# Substitutions in a minibinder against an Ignavibacteria oxidoreductase

The target was an FAD-dependent oxidoreductase from an Ignavibacteria bacterium.

Target sequence: MKIFKKLKDYTIIYKGYEEICENTLAFYFDSKDSGYSFEAGQYAYFSVSDSKFKDEKGNSRPFSFASSPLIKDKIMIAVRNNSSVFIKNLTELPAGAEVFLSKPAGGLAFSGDHSLPAVFISGGTGITPARSIIESSVLSRSSQRIYLFYSNKSESLAAFLEDFRSWSETSDNFSFIPLIEDTNNVKWKSEFGIIDETILKKYLNDLVNYRFYLTGPEKMVASVKNILSENKVLPENIQTENF

Starting binder: SEEEEIERDVAELAAEVKSASDAEFQALVPDIFDLGFAYGEGHEYARQVVEAIASKEDPEQGRRHLEKLLRLAREDDDHFNAAILREGLEEMDR

Predicted complex (target, then binder):
Amino acid sequence: MKIFKKLKDYTIIYKGYEEICENTLAFYFDSKDSGYSFEAGQYAYFSVSDSKFKDEKGNSRPFSFASSPLIKDKIMIAVRNNSSVFIKNLTELPAGAEVFLSKPAGGLAFSGDHSLPAVFISGGTGITPARSIIESSVLSRSSQRIYLFYSNKSESLAAFLEDFRSWSETSDNFSFIPLIEDTNNVKWKSEFGIIDETILKKYLNDLVNYRFYLTGPEKMVASVKNILSENKVLPENIQTENF
Amino acid sequence: SEEEEIERDVAELAAEVKSASDAEFQALVPDIFDLGFAYGEGHEYARQVVEAIASKEDPEQGRRHLEKLLRLAREDDDHFNAAILREGLEEMDR
Repeated sequence: MKIFKKLKDYTIIYKGYEEICENTLAFYFDSKDSGYSFEAGQYAYFSVSDSKFKDEKGNSRPFSFASSPLIKDKIMIAVRNNSSVFIKNLTELPAGAEVFLSKPAGGLAFSGDHSLPAVFISGGTGITPARSIIESSVLSRSSQRIYLFYSNKSESLAAFLEDFRSWSETSDNFSFIPLIEDTNNVKWKSEFGIIDETILKKYLNDLVNYRFYLTGPEKMVASVKNILSENKVLPENIQTENF
Repeated sequence: SEEEEIERDVAELAAEVKSASDAEFQALVPDIFDLGFAYGEGHEYARQVVEAIASKEDPEQGRRHLEKLLRLAREDDDHFNAAILREGLEEMDR
């Protein structure tokens, strides 16, 4: 098809994958010679031309970058192992194979506002654009104050916990607040439950003084957006992506 | 230009999906995902395709086509296009 040629603007090299937590795969790419550049919080279409398995969809799928654009030689994405044909094709792709990227697009528009701290409220694989932004902030030693409220049903479903813990220990401007719903985890030393007004106010002052980025399951995004609206947070200070 | 060619191809796809039977629509699904949804500026192109389907002469057929695309997008966790498709379905329900 004509469109497949146009999705081959950039070439990156597949390096493999790993299961990074329960039912979650990270895919790694070498981007050193690609000339590719993106902004943190963006996504792109990933295309595989020599697919072993076919479905009724095309050969391209959009994924948010989970790694910082400041890392010029590597790209990472993280996805649910959802048994889709595209994910199966990618897991069976040999290391060294070419993968093609579209120009980067959309996603979260994180421009950084040094007068207002940023609050990420993320669930499940909605963590990926937040991780890209937070890693960029840490690597650049940004003075931007960032909070991450990271909600998962269980610890085993929460990707990248050690990364966020390490970054919160090494950056004075990053606060990490993970939550799990599984109250039977006796080793868990962080918050239990869902993200609600009580948890937000435990760690944040007057909510009108923050910019919010909500990325996760539709129900969580809607619930938190209602809480913010009831607390007079202006719509221009709220960005959302349903995952 | 490349951009002008893409815009023409998207306009052609939109016209095709607007008049497509169920069988013709099925054959267009790969093109919808590769052309209408795949470009970085693609929220505009995706919205053109979704609007064309939503404005079909047979609205029940249009709804079935959008619902199929939404299911397919969700199978891949394609939340970007799922949001646009959901908006199109909500517009049809008004």

Every structure here is a model, and every gain, loss or neutral effect is a computational estimate, not a measurement.

## Step 1

The binder substitutions p.Asp9Glu + p.Phe37Trp scored level with the starting design, which remained the incumbent. Glu9 traded a salt bridge to target Lys6 for hydrogen bonds to the backbone of Ile3 and Phe4. Where Phe37 had made a backbone hydrogen bond to target Tyr45, the larger indole lay against Tyr45, Ser47, Ser60, Phe100 and Leu101. Lost contacts from binder Asp34 and Ala38 may have offset this packing.

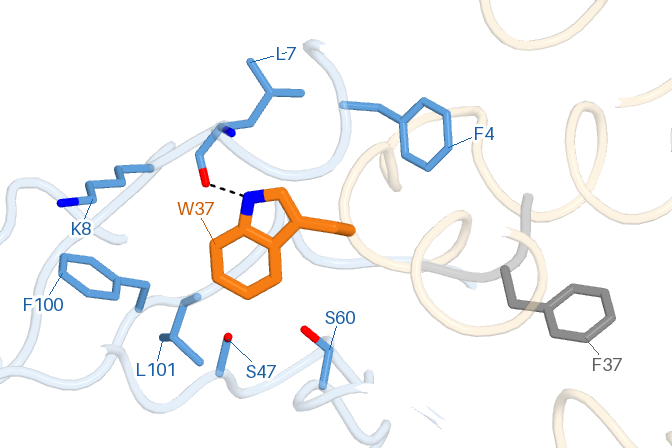
p.Phe37Trp near target Ser47, Ser60, Phe100 and Leu101, with the old binder overlaid on the new pose (old side chain gray, new orange, target residues blue). Throughout, dashed lines are the polar contacts of just the one model drawn; the description keeps to bonds found in a majority of the models.

## Step 2

With p.Asp31Ile + p.Tyr39Met + p.Leu72Gln, predicted affinity decreased sharply. Binder Tyr39 had rested on target Ile3 and Lys6, and Leu72 on Glu56 and Lys57, while Asp31 only grazed Met1. The variant could not be placed reliably, so its contacts offered no explanation.

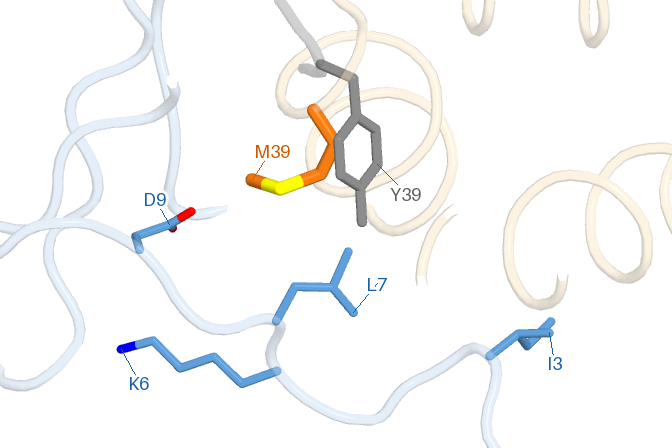
p.Tyr39Met with target Ile3, Lys6, Leu7 and Asp9.

## Step 3

The combination p.Ile6Leu + p.Glu41Val + p.Asn81Asp ranked higher and became the incumbent. In helix 5, Asp81 kept the hydrogen bond that Asn81 had made to target Tyr45, and a carboxylate may be the better acceptor for that hydroxyl. Ile6 had touched target Lys6, but neither Leu6 nor Val41 made a steady contact in this model. Binder Asp78 also gained a salt bridge to target Lys57. No single substitution could be credited.

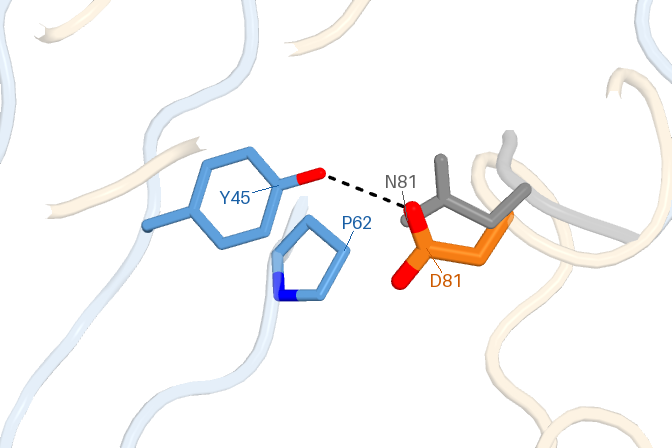
p.Asn81Asp with target Tyr45 and Pro62.

## Step 4

The set p.Gly36Met + p.Phe37Arg + p.Asp76Glu scored far below the incumbent. Met36 gained a backbone hydrogen bond to target Tyr45, but Arg37 gave up much of the phenyl ring's packing and brought positive charge close to target Arg61. Glu76 kept the salt bridges to target Lys57 and Arg61 while losing a backbone hydrogen bond to Asn82. Repulsion between the arginines plausibly contributed.

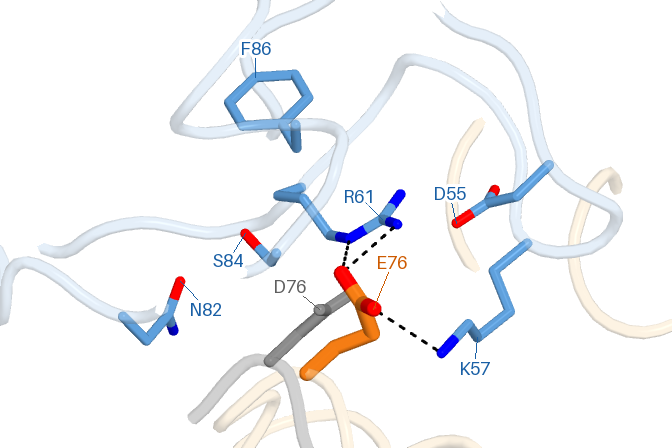
p.Asp76Glu among target Asp55, Lys57, Arg61 and Asn82.

## Step 5

Introducing p.Phe33Val + p.Ala73Gly + p.Asp81Glu was computed to be strongly unfavorable, and no trustworthy pose emerged. Binder Phe33 had lain against target Lys57, Ala73 had just reached it, and Asp81 had bonded to Tyr45. A lost ring, a helix-weakening glycine or an overlong acid could each have been responsible.

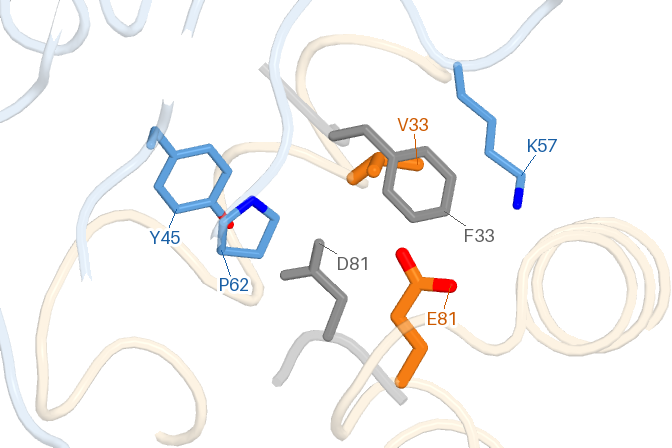
p.Phe33Val + p.Asp81Glu with target Tyr45, Lys57 and Pro62.

## Step 6

On its own, p.Ala73Val ranked much lower. Both side chains merely brushed target Lys57, but binder Asp77 lost its hold on target Asn82, and Asp78 its salt bridge to Lys57. This suggested that a β-branched residue in helix 4 disturbed the loop that followed.

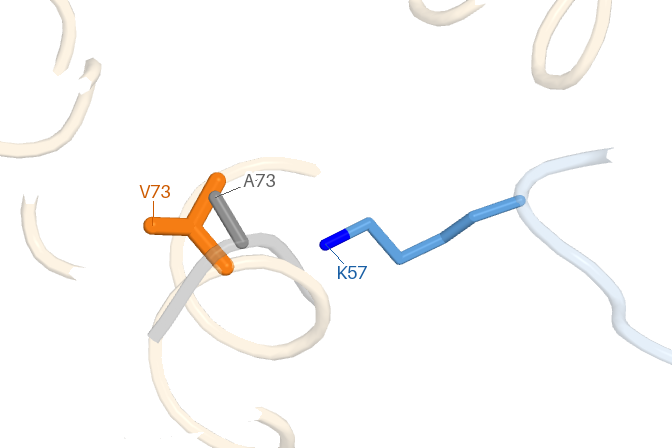
p.Ala73Val beside target Lys57.

## Step 7

Predicted affinity increased with p.Tyr39Lys, which was carried forward. The tyrosine in helix 2 had leaned on target Phe4 and Leu7. The lysine instead hydrogen-bonded to the Leu7 backbone and formed a salt bridge with target Asp9. Polar anchoring apparently suited this N-terminal loop better than the ring had.

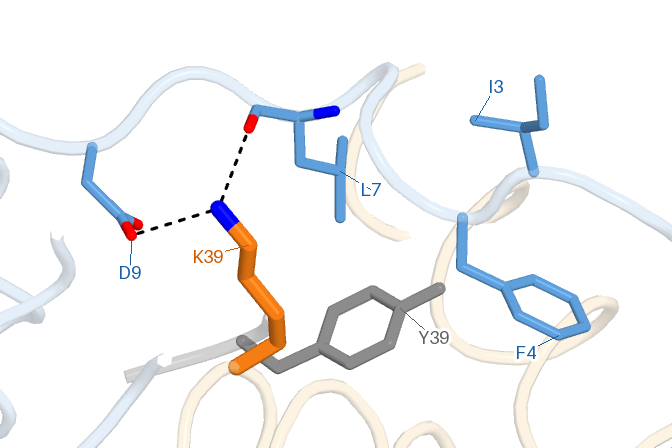
p.Tyr39Lys with target Phe4, Leu7 and Asp9.

## Step 8

The substitutions p.Glu2Gln + p.Lys68Val + p.Ala73Asn scored well below the incumbent, and the binder adopted a different pose. Position 2 left target Leu7 and only grazed Lys103, Val68 could not replace the lysine's salt bridge to target Glu56, and Asn73 made no lasting contact. The lost charge pair and the enlargement of Ala73 were both plausible causes.

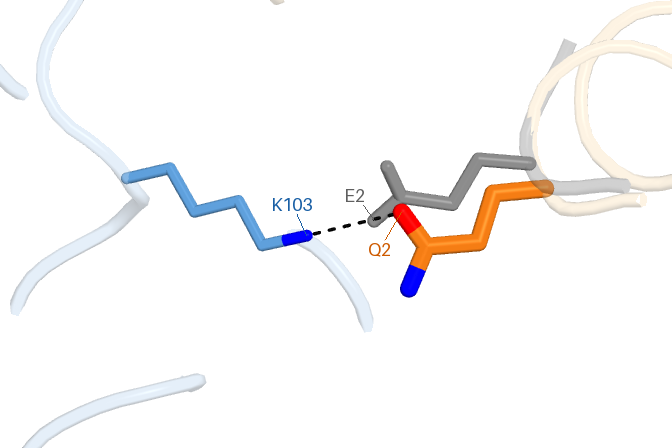
p.Glu2Gln near target Lys103, with the old binder overlaid on the new pose.

## Step 9

The substitution p.Arg8Ala was computed to be neutral and was not kept. Neither side chain at this helix 1 position engaged the target consistently, so there was little to lose.

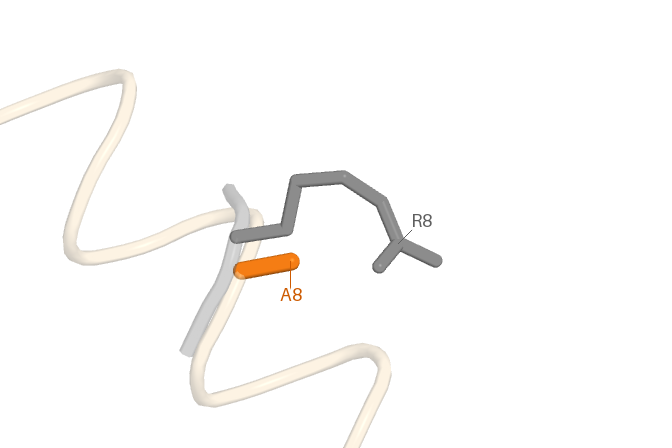
p.Arg8Ala, with no target residue near enough to draw.

## Step 10

The pair p.Glu75Ile + p.Phe80Leu ranked lower. Position 75 skimmed target Asn82 before and after. Phe80 had spanned target Tyr43, Pro62 and Glu241, whereas leucine no longer reached Glu241. Binder His79 gained a hydrogen bond to that glutamate, but the smaller residue at 80 probably filled the site less well.

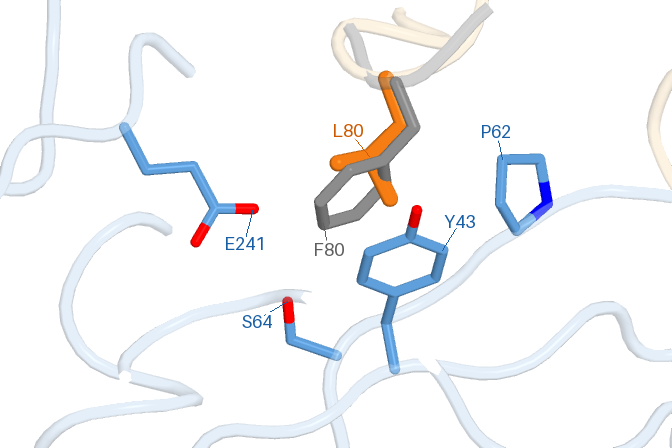
p.Phe80Leu with target Tyr43, Pro62 and Glu241.

## Step 11

For p.Val29Ile + p.Ala38Asn + p.Ala73Trp, predicted affinity decreased steeply and the pose shifted. Ile29 and Trp73 stayed at the fringe of target Glu56 and Lys57, respectively, so their bulk bought little. Asn38 lost the alanine's packing against target Tyr45, and binder Val41, which had been touching that ring, also let go.

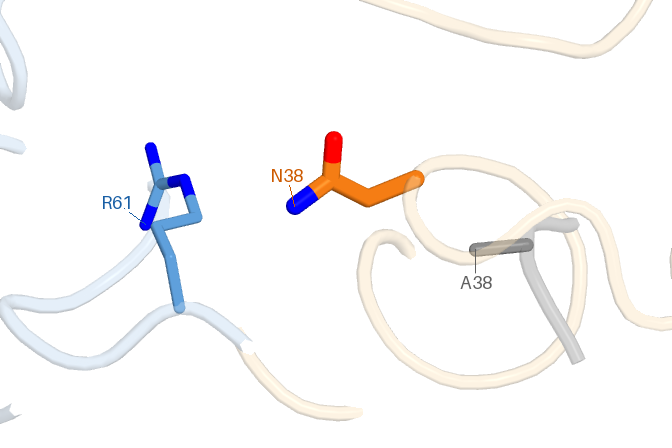
p.Ala38Asn near target Arg61, with the old binder overlaid on the new pose.

## Step 12

Combining p.Ala38Ile + p.Leu72Arg was computed to be unfavorable. Ile38 kept target Tyr45 and added Ser60, but binder Phe37 came off Tyr45. Where Leu72 had packed against target Glu56 and Lys57, arginine formed salt bridges to Asp55 and Glu56 while approaching the like-charged Arg61. Binder Lys39 and Lys68 lost their own salt bridges, so the new contacts seemed to come at the expense of existing ones.

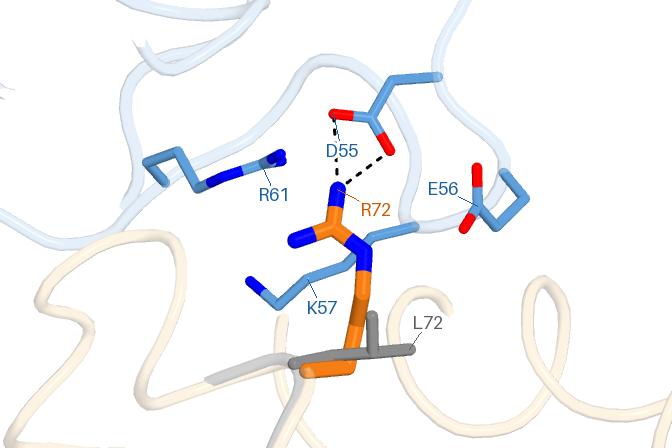
p.Leu72Arg among target Asp55, Glu56, Lys57 and Arg61.

## Step 13

With p.Lys56Gln, predicted affinity was essentially unchanged, and the incumbent stayed. This binder loop position had no persistent target contact with or without its charge.

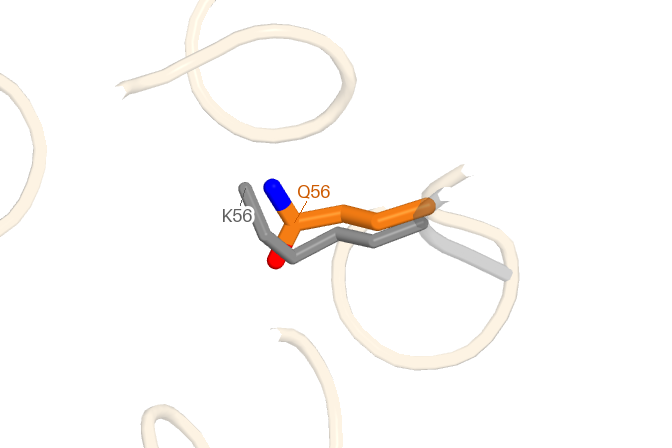
p.Lys56Gln, with no target residue within drawing range.

## Step 14

The substitution p.Lys39His scored about even with the incumbent and was not adopted. Histidine lost the salt bridge to target Asp9, but kept the hydrogen bond to the Leu7 backbone and added packing on Leu7. That shared hydrogen bond, absent with tyrosine, may therefore have mattered more than the charge.

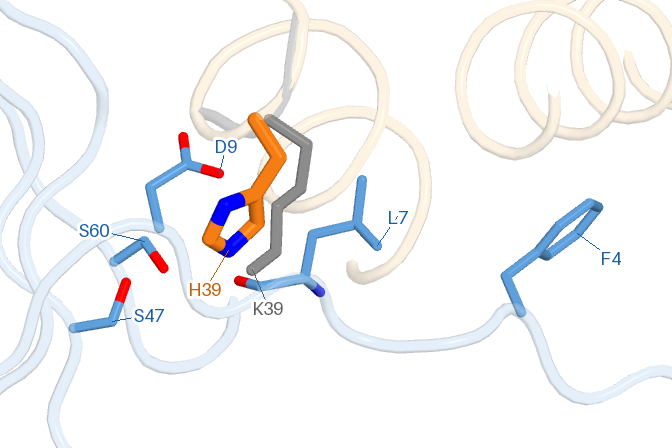
p.Lys39His with target Phe4, Leu7 and Asp9.

## Step 15

The pair p.Ala38Pro + p.Asp77Met ranked far lower, with a displaced pose. Ala38 had packed on target Tyr45 and Asp77 had hydrogen-bonded to Asn82, and neither replacement held on to the target. Proline may have distorted helix 2, and methionine lacked the aspartate's hydrogen-bonding ability.

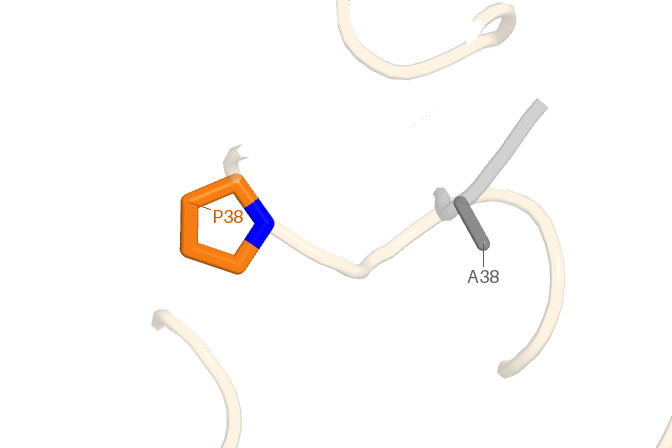
p.Ala38Pro, with the old binder overlaid on the new pose and no target residue close enough to show.

## Step 16

Together, p.Glu16Gln + p.Asp78Asn were computed to be favorable and gave a new incumbent. Glu16 had no steady contact, and Gln16 only skirted target Met1, Lys2 and Phe4. Asn78 stayed against target Pro62 but gave up the salt bridge to Lys57, which now paired with binder Glu75 and packed against Asp76. Thinning the binder's acidic cluster may have improved the arrangement around that lysine, although neither substitution was tested alone.

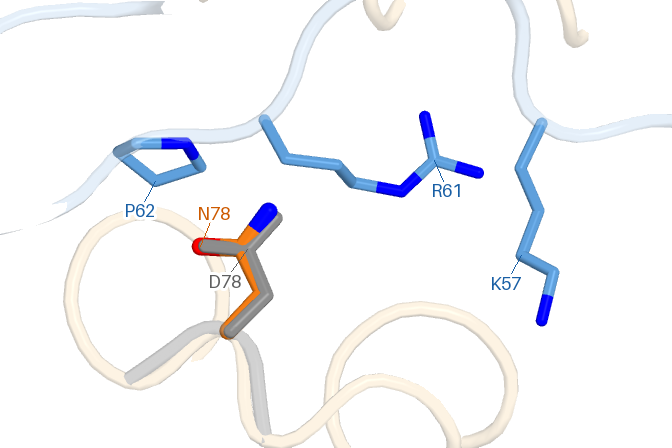
p.Asp78Asn with target Lys57, Arg61 and Pro62.

## Step 17

The set p.Leu28Val + p.Phe37Leu + p.Phe80Leu scored below the incumbent. Val28 lost touch with target Met1, position 37 moved from Tyr45 to Ser47, and Leu80 again fell short of Glu241. Each side chain was smaller, so reduced packing was the likely cost.

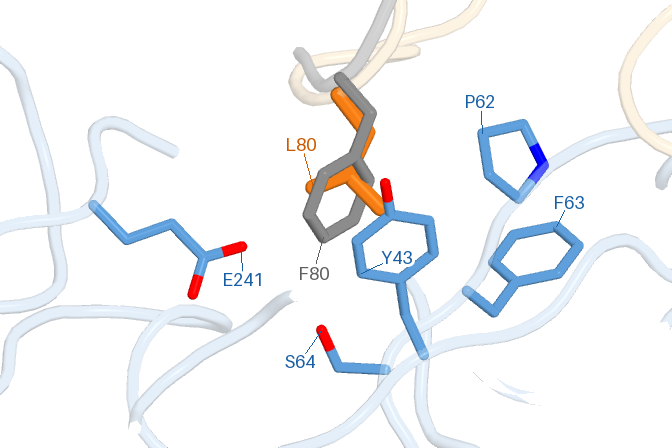
p.Phe80Leu with target Tyr43, Pro62, Phe63 and Glu241.

## What the predictions favor

The best design carried p.Ile6Leu + p.Glu16Gln + p.Tyr39Lys + p.Glu41Val + p.Asp78Asn + p.Asn81Asp. It ranked far higher than the start, with a confidently modelled interface.

Final binder: SEEEELERDVAELAAQVKSASDAEFQALVPDIFDLGFAKGVGHEYARQVVEAIASKEDPEQGRRHLEKLLRLAREDDNHFDAAILREGLEEMDR

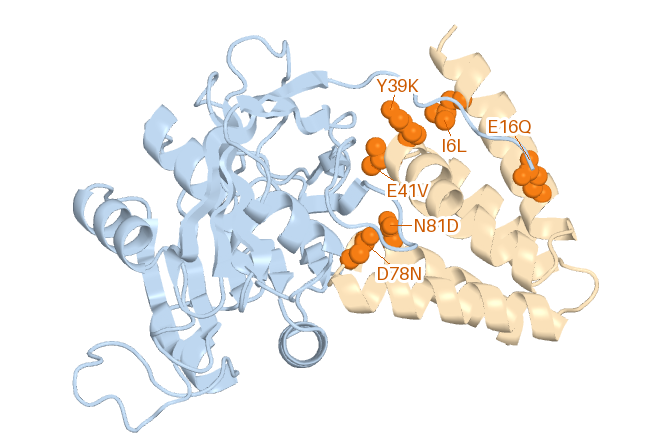
The whole final complex, with the target pale blue, the binder pale orange and the changed side chains as orange spheres.

On the target's strands, the predictions favored close packing around Tyr43, Tyr45 and Pro62. The binder supplied aromatic rings at 37 and 80, a small Ala38, a nonpolar Val41, a neutral Asn78 and a hydrogen bond from Asp81 to target Tyr45.

The target's loops called for carefully placed polar groups. Binder Asp76 paired with target Lys57 and Arg61, Glu75 with Lys57, and Lys68 with Glu56, while Phe33 and Leu72 packed against Lys57. Binder Asp77 bonded to target Asn82, and Asp34 to Asn59 and Ser60. At position 39, the one substitution shown to help by itself pointed to a donor for the target's Leu7 backbone, and histidine served about as well as lysine.

The predictions argued against replacing binder Ala73, most clearly with valine. On the weaker evidence of combined substitutions, they also disfavored arginine near target Arg61, leucine in place of the rings at 37 and 80, and replacing Ala38 or Asp77. The changes tried at binder positions 8 and 56, away from the interface, made no appreciable difference.